# Nanobody swaps against a Thiocapsa helix-turn-helix domain protein

The target is a helix-turn-helix domain protein from Thiocapsa.

Target sequence, possibly a single domain: MNRELSRSEQIGQRLTSTRIRNGWSIEELALHTNGTISKSRISNFEAGLRRPDIEIAEILATTFGDVSAAWLLKLEKSPDSSAQRPKDEPTKIAGQGSVRGFL

Starting nanobody, numbered sequentially along the chain: QVQLVESGGGLVQAGGSLRLSCAASGSVSRLLNMGWYRQAPGKQREVVATSAYGGITGYADSVKGRFTISRDNDKNTVDLQMNNLKPEDTADYYCRAKVWRGPGRSDDYWGQGTQVTVSS

Predicted structure:
């Protein structure tokens, strides 16, 4: 009988599978983040004992390069990078006052 | 389909400097993580320095402050500037690169290595 995994455990599984696909130990992943996310924190995230916040998920996604932070956090089913989002396109409204920024 | 070629290794006196270069060629769509690893005789291969897709760089503790990784995405190269070299830096140095192949997909490539020997 399988128990259902918590949201934090499901996030941890995605992190573990992505790290292993990259061929990295937990220590190597910490190094790839320039130490901003320690080995012990990565271990806790992978075990589902802690949940990465948005900033941590963005650092991890940037470090991996082929998955999005939203996917890592279980907000999306596809590991698609956030670079391709043609349906979700409100152009940013910058403080620069761009004439075309409202289209 | 992707080849990584290292260059710049050689013999150097302790305290000296070397610059390693790695060039990627072939079906390179987008380079993700690039990095340098080394393996000394009788030891396991270890990570030396990495450059993540988003620009984050990381270094092994043993080389921090002495080695600098840099990359040129236009030329598909990654370099390792090695300063204040020590005999314990003697090893075969290998380039590694991950190439993007789609969402959640990448290929992993290794170069053949370049020898660095640091004499006392």
């Amino acid at each position: 009988m399988n128990r259902e995994l918590s949201r934090s455990e499901q996030i941890g599984q995605r992190l573990t599978s992505t790290r292993i696909r990259n061929g990295w130990s937990i220590e190597e992943l910490a190094l790839h983040t320039n130490g901003t996310i320690s080995k012990s924190r990565i271990s806790n995230f992978e075990a589902g004992l802690r949940r990465p916040d948005i900033e941590i998920a963005e650092i991890l996604a940037t470090t991996f390069g082929d998955v999005s932070a939203a996917w890592l956090l279980k907000l999306e089913k596809s590991p698609d990078s956030s670079a391709q989002r043609p349906k979700d396109e409100p152009t940013k409204i910058a403080g620069q006052g761009s004439v075309r920024g409202f289209l | 389909q992707v080849q990584l070629v290292e260059s710049g290794g050689g013999l150097v006196q302790a305290g000296g400097s070397l610059r390693l270069s790695c060039a990627a060629s072939g079906s390179v769509s987008r380079l993700l993580n690039m990095g340098w690893y080394r393996q000394a005789p009788g030891k396991q291969r270890e990570v030396v320095a990495t450059s993540a897709y988003g620009g984050i760089t990381g270094y092994a503790d043993s080389v921090k402050g002495r080695f600098t990784i840099s990359r040129d995405n236009d030329k598909n190269t990654v370099d390792l500037q090695m300063n204040n070299l020590k005999p314990e830096d003697t090893a075969d140095y290998y380039c590694r690169a991950k190439v993007w192949r789609g969402p959640g997909r990448s290929d992993d490539y290794w170069g053949q290595g370049t020898q660095v020997t640091v004499s006392s």

All structures here are computed rather than measured, so every effect on binding is a prediction.

## Variant 1: Tyr53 to Asp, Ile56 to Thr

In the binder's CDR2, Tyr53 grazes target Thr62, and Ile56 rests against target Thr33 and Asn34. What do smaller, polar replacements do?

Prediction: Modelled affinity is about the same, and the starting design remains the baseline. Asp53 forms a salt bridge with target Lys87, while Thr56 only brushes the surface. The new attraction may offset the lost packing.

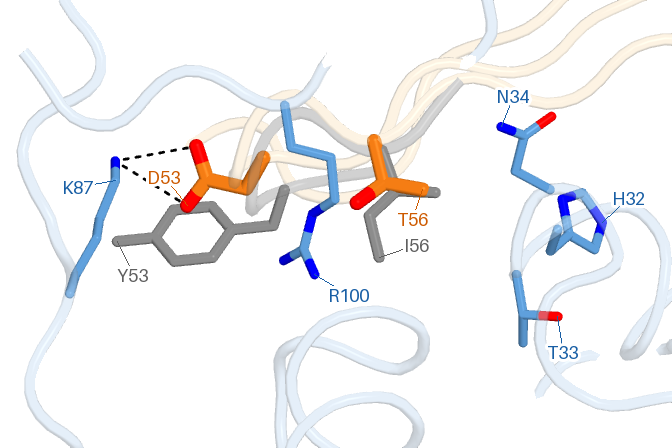
Tyr53 to Asp and Ile56 to Thr near target Thr33, Asn34 and Lys87, with old side chains gray, new ones orange and target residues blue. The close-ups each come from a single predicted structure, whose polar contacts are dashed; the text counts only contacts that most of the models share.

## Variant 2: Trp100 to Met, Ser106 to Arg

In CDR3, Trp100 leans on target Asp66, and Ser106 hydrogen-bonds to it. How do methionine and arginine compare?

Prediction: The variant underperforms badly in silico and is dropped. No reliable pose emerges. Although arginine could complement aspartate, its bulk or the loss of the tryptophan ring may spoil the fit.

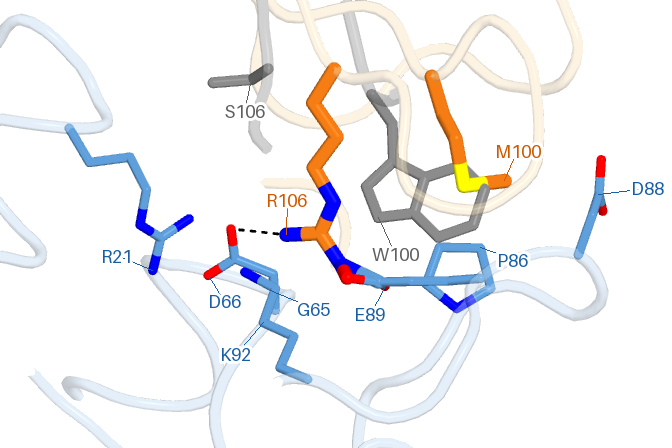
Trp100 to Met and Ser106 to Arg near target Arg21, Asp66 and Pro86.

## Variant 3: Tyr53 to Asp, Gly104 to Asn

Tyr53 skims target Thr62, while CDR3's Gly104 bonds backbone to backbone with target Asp66. What follows from an acid at 53 and an amide at 104?

Prediction: Computed affinity rises sharply, and both swaps enter the baseline. Asn104 keeps the backbone bond, hydrogen-bonds to target Arg21 and nestles against target Val67 and Pro79. The pose shifts, Asp53 forms a salt bridge with target Arg85, and binder Asn33 loses its bond to target Thr63. Asn104's added contacts plausibly help, but neither swap is tested alone.

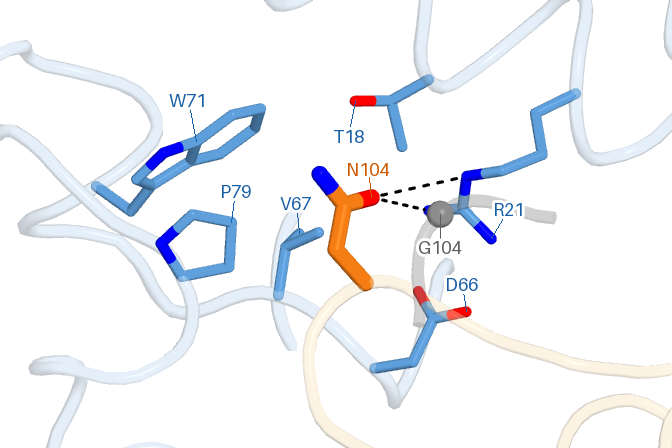
Gly104 to Asn near target Arg21, Asp66, Val67 and Pro79.

## Variant 4: Ile56 to Leu, Asn104 to Asp

Binder Ile56 now contacts target Thr33 and Thr62, and binder Asn104 bonds to target Arg21 and Asp66. How do replacements of similar size fare?

Prediction: The modelled interaction gets much weaker, so the baseline stands. The binder cannot be placed with confidence. Asp104 might be repelled by target Asp66, though leucine's different branching could also matter.

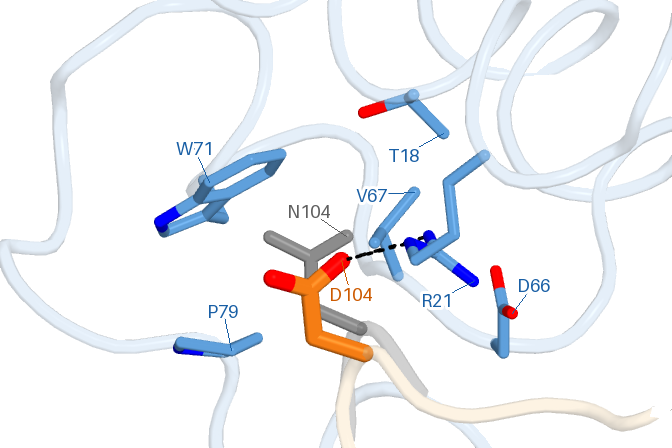
Asn104 to Asp near target Arg21 and Asp66.

## Variant 5: Thr50 to Ser, Thr57 to Pro

In CDR2, Thr50 touches and hydrogen-bonds to target His32, while Thr57 just reaches target Asn34. What comes of trimming a methyl group and stiffening the backbone?

Prediction: The pair outperforms in silico and is carried forward. Ser50 preserves the His32 contacts, and Pro57's backbone bonds to target Asn34. In a shifted pose, binder Ala52 meets target Thr63, while binder Ile56 leaves target Thr33 and Thr62. CDR2 may sit more comfortably this way.

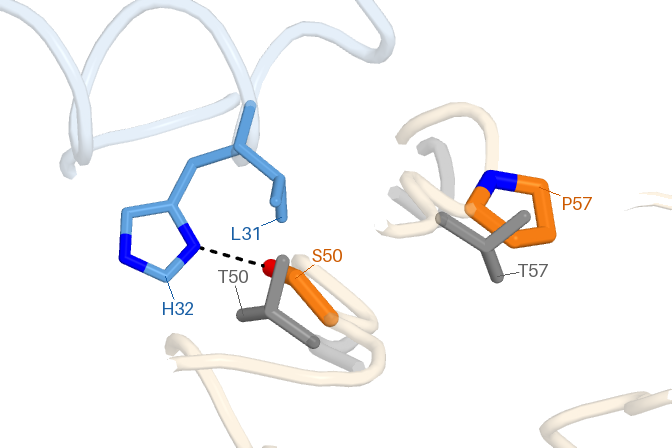
Thr50 to Ser and Thr57 to Pro, with target Leu31 and His32.

## Variant 6: Arg30 to Ile, Pro103 to Leu

CDR1's Arg30 brushes target Gly65, and CDR3's Pro103 lies against target Pro79 and Asp80. What do branched hydrophobic residues do here?

Prediction: Expected affinity falls steeply, and neither swap is kept. Ile30 reaches target Pro86 and Leu103 contacts target Asp80 and Ala83, but binder Asn104 loses a contact with target Trp71. Removing proline may loosen a useful CDR3 shape.

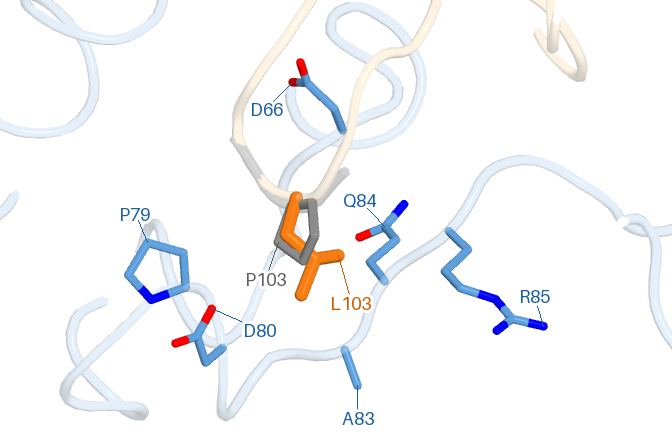
Pro103 to Leu near target Pro79, Asp80 and Ala83.

## Variant 7: Ser50 to Thr, Gly55 to Ser

In CDR2, Ser50 bonds to target His32, and Gly55 scarcely meets target Thr62. What happens when each grows a little?

Prediction: The variant ranks far worse and is set aside. Thr50 still bonds to His32 and also touches target Leu31, while Ser55 stays peripheral. Binder Ala52 loses target Thr63. Since earlier baselines tolerate Thr50, losing glycine's backbone freedom may contribute.

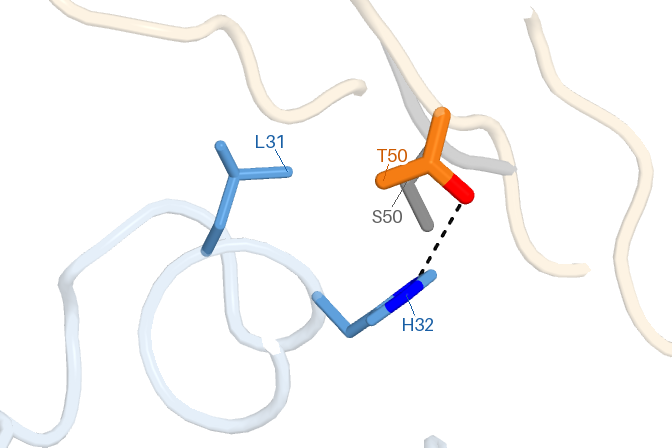
Ser50 to Thr beside target Leu31 and His32.

## Variant 8: Leu32 to His, Asn104 to Tyr

CDR1's Leu32 covers target Gly65 and Asp66, while binder Asn104 bonds to target Arg21 and Asp66. How does the interface respond to aromatic rings?

Prediction: The swaps are predicted to impair binding severely and are discarded. Binder His32 bonds to the backbone of target Phe64, and Tyr104 keeps the Asp66 bond but not the one to Arg21. Binder Tyr37 and Lys98 lose their bonds to target Glu28 and Asn22, respectively, suggesting that the disturbance spreads across the interface.

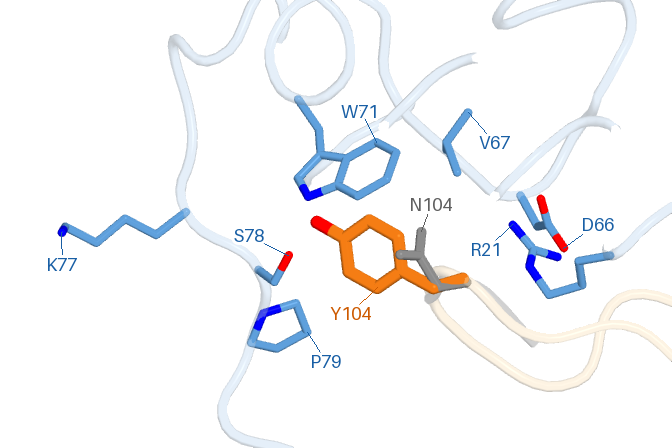
Asn104 to Tyr near target Arg21, Asp66 and Trp71.

## Variant 9: Arg96 to Leu, Lys98 to Gln

CDR3's Arg96 and Lys98 both hydrogen-bond to the backbone of target Asn22, and the lysine also lies along target Trp24. What if both become neutral?

Prediction: Modelled affinity falls sharply, leaving the baseline in place. No dependable pose is found. Long, positive side chains probably suit the backbone carbonyl and the nearby acidic target Glu28.

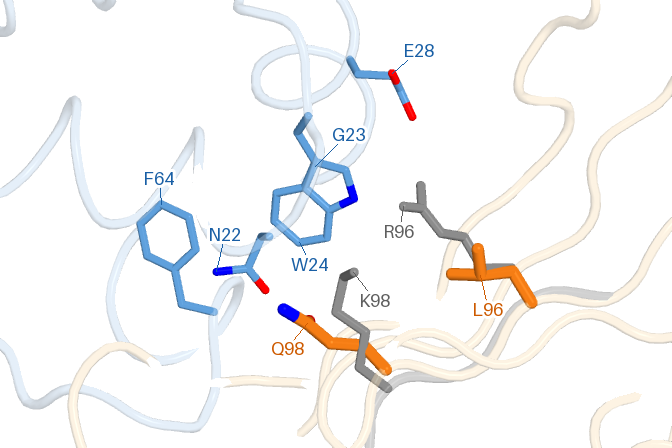
Arg96 to Leu and Lys98 to Gln, overlaid on the baseline pose near target Asn22, Trp24 and Glu28.

## Variant 10: Pro103 to Ala, Asn104 to Tyr

Binder Pro103 and Asn104 both touch target Pro79, and the latter bonds to target Arg21 and Asp66. What does shrinking one and enlarging the other do?

Prediction: The variant underperforms in silico and is not adopted. Ala103 contacts target Ala83 and Gln84. Tyr104 holds the Asp66 bond and reaches target Ser82 and Gln84. The Arg21 bond and Pro79 packing disappear, and the new contacts apparently do not compensate.

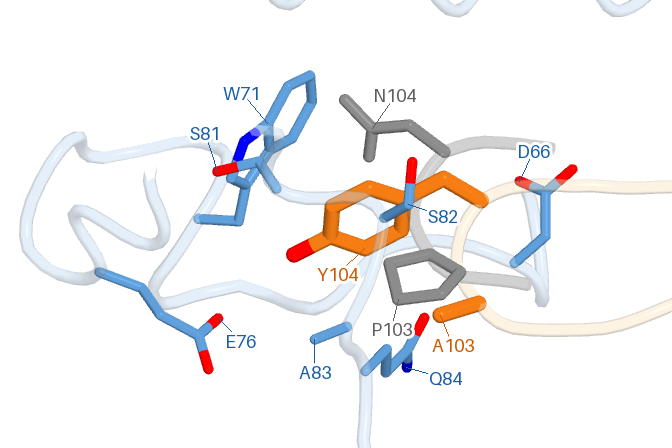
Pro103 to Ala and Asn104 to Tyr near target Asp66, Ser82, Ala83 and Gln84.

## Variant 11: Trp100 to Leu, Ser106 to Thr

Binder Trp100 rests on target Asp66 and Pro86, and binder Ser106 bonds to that aspartate. What results from another hydrophobic residue and another hydroxyl?

Prediction: The modelled interaction gets far weaker, and the baseline holds. The binder adopts a different pose, in which Leu100 has no lasting contact and Thr106 merely grazes target Ile20. Shape seems to matter here beyond chemical class.

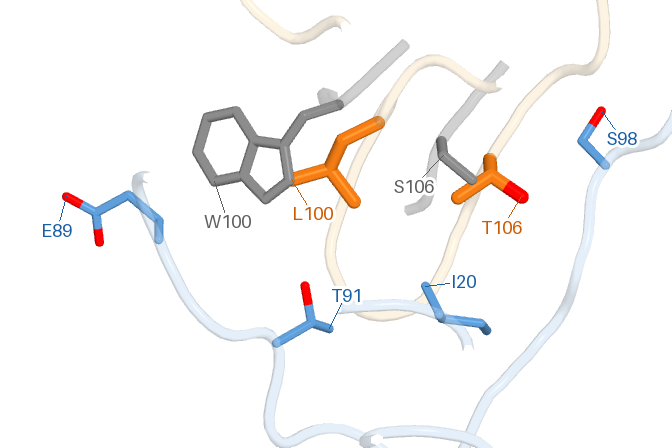
Trp100 to Leu and Ser106 to Thr, with target Ile20, Glu89 and Thr91.

## Variant 12: Asp53 to Gln, Trp100 to Pro

Binder Asp53 now only skims target Thr62, whereas binder Trp100 presses on target Asp66 and Pro86. How do glutamine and proline perform?

Prediction: The pair ranks much worse and is rejected. It yields no trustworthy pose. Proline removes a broad ring and constrains the backbone, making it the likelier cause.

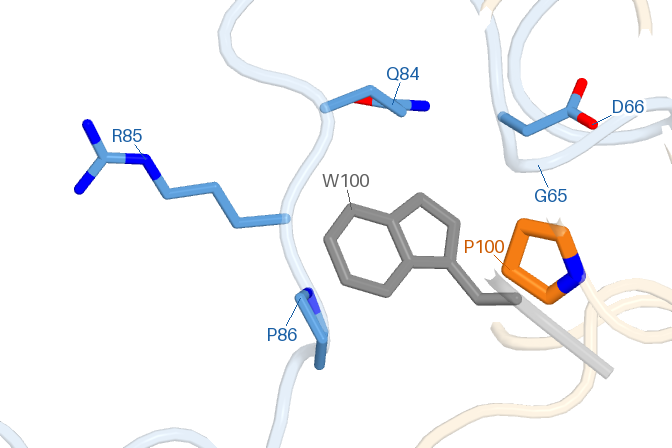
Trp100 to Pro, overlaid on the baseline pose near target Asp66 and Pro86.

## Variant 13: Leu32 to Gly, Asn104 to Gly

Binder Leu32 contacts target Gly65 and Asp66, and binder Asn104 sits against target Val67, Trp71 and Pro79. What happens without either side chain?

Prediction: Computed affinity is essentially unchanged, and the baseline is retained. The pose shifts, Gly32 makes no steady contact, and binder Tyr37 loses its bond to target Glu28. Gly104 bonds through its backbone to target Arg21, Asp66 and Pro79, which may compensate. Asparagine therefore appears dispensable in this setting.

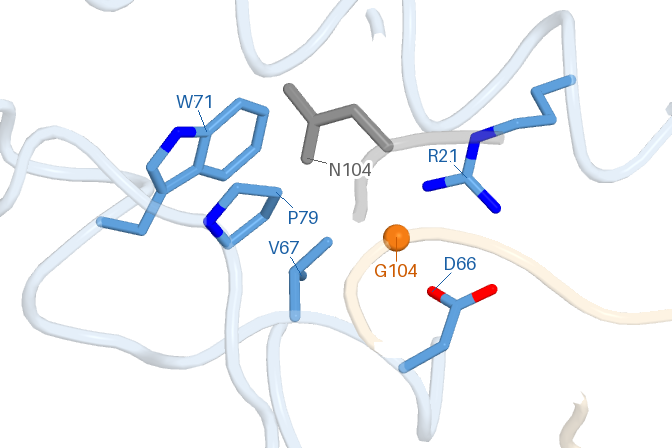
Asn104 to Gly near target Arg21, Asp66 and Pro79.

## Variant 14: Asn33 to Ile, Arg105 to Asn

CDR1's Asn33 lies against target Trp24, and CDR3's Arg105 bonds through its backbone to target Asp66. What do a hydrophobic residue at 33 and a neutral one at 105 bring?

Prediction: The swaps are predicted to improve binding and join the baseline. Ile33 spans target Trp24 and His32, while Asn105 keeps the backbone bond. Binder Ser106 gains a bond to target Arg21, and binder Tyr37 settles against target Glu28. Binder Pro57 and Asn104 lose backbone bonds to target Asn34 and Arg21, respectively. Isoleucine plausibly suits the aromatic patch, though its effect is not isolated.

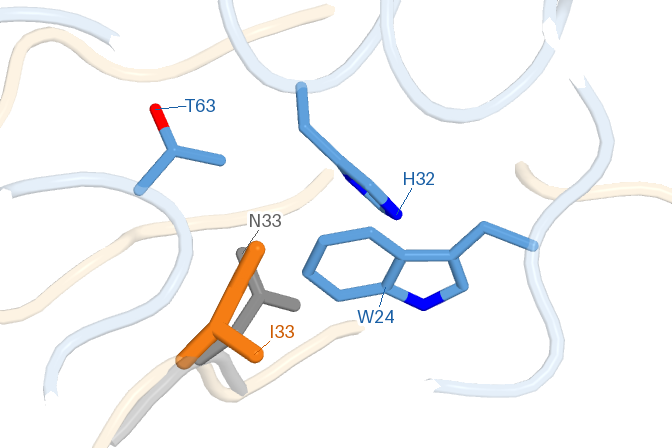
Asn33 to Ile near target Trp24, His32 and Thr63.

## Variant 15: Gly55 to Glu, Ser106 to Lys

Binder Gly55 brushes target Thr62, and binder Ser106 bonds to target Arg21 and Asp66. How do long, charged side chains fare?

Prediction: Expected affinity falls greatly, so both swaps are dropped. The pose is uncertain. Lysine may be too long for serine's place and be repelled by Arg21, while glutamate may strain CDR2.

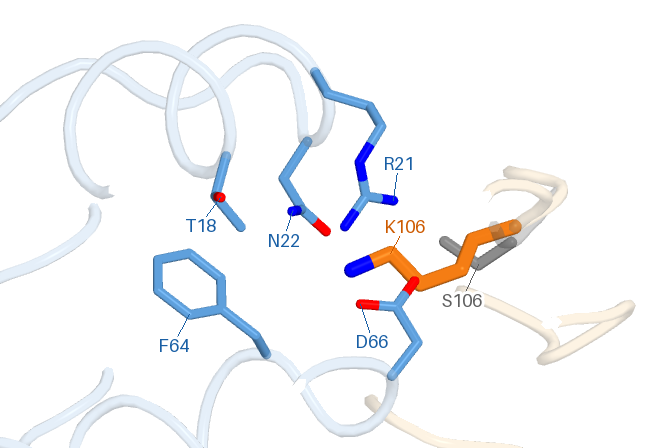
Ser106 to Lys, overlaid on the baseline pose near target Arg21 and Asp66.

## Variant 16: Ile33 to Leu, Gly55 to Ala

Binder Ile33 touches target Trp24 and His32, while binder Gly55 just reaches target Thr62. What follows from moving a branch and adding a methyl group?

Prediction: The variant ranks worse, and the baseline stays. Leu33 and Ala55 keep the same partners, so their own contacts do not explain the result. Binder Ser106 loses its bond to target Arg21, a possible indirect cost.

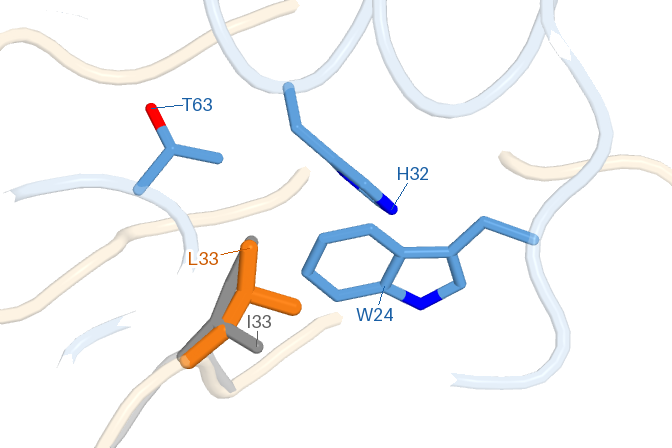
Ile33 to Leu near target Trp24 and His32.

## What the target wants from a binder

The best design is variant 14, which ranks far better than the start in silico. It carries Asn33 to Ile, Thr50 to Ser, Tyr53 to Asp, Thr57 to Pro, Gly104 to Asn and Arg105 to Asn.

Its sequence: QVQLVESGGGLVQAGGSLRLSCAASGSVSRLLIMGWYRQAPGKQREVVASSADGGIPGYADSVKGRFTISRDNDKNTVDLQMNNLKPEDTADYYCRAKVWRGPNNSDDYWGQGTQVTVSS

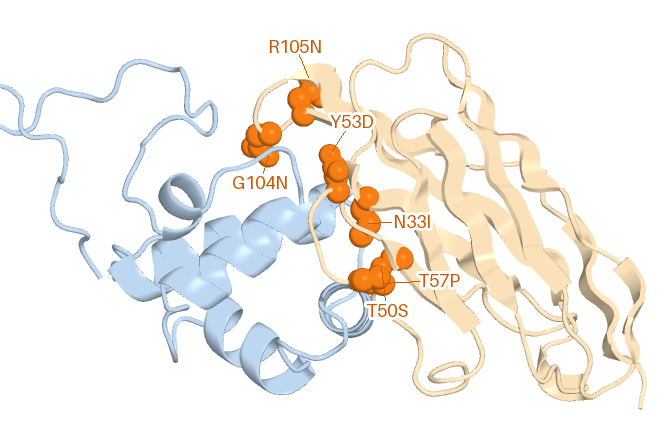
The final complex, with the target pale blue, the binder pale orange and side chains that differ from the start as orange spheres.

The predictions favor a CDR3 fitted closely around target Arg21, Asp66 and Pro79. In the binder, that means a broad tryptophan at 100, proline at 103, a compact neutral residue at 104 whose backbone bonds to Asp66, and a small hydroxyl at 106. Long, basic residues at binder positions 96 and 98 reach the backbone of target Asn22, with Arg96 also pairing with target Glu28.

Outside CDR3, the models favor binder Ile33 against target Trp24 and His32, and a small, hydrogen-bonding binder Ser50 beside that histidine, alongside proline at 57. Framework Tyr37 and Val47, never varied, meet target Glu28 and Leu31.

Because all swaps come in pairs, these preferences are inferences. Within that limit, the predictions argue against replacing binder Trp100, Pro103 or Gly55, enlarging Ser106, putting aspartate or tyrosine at 104, and neutralizing 96 and 98 together.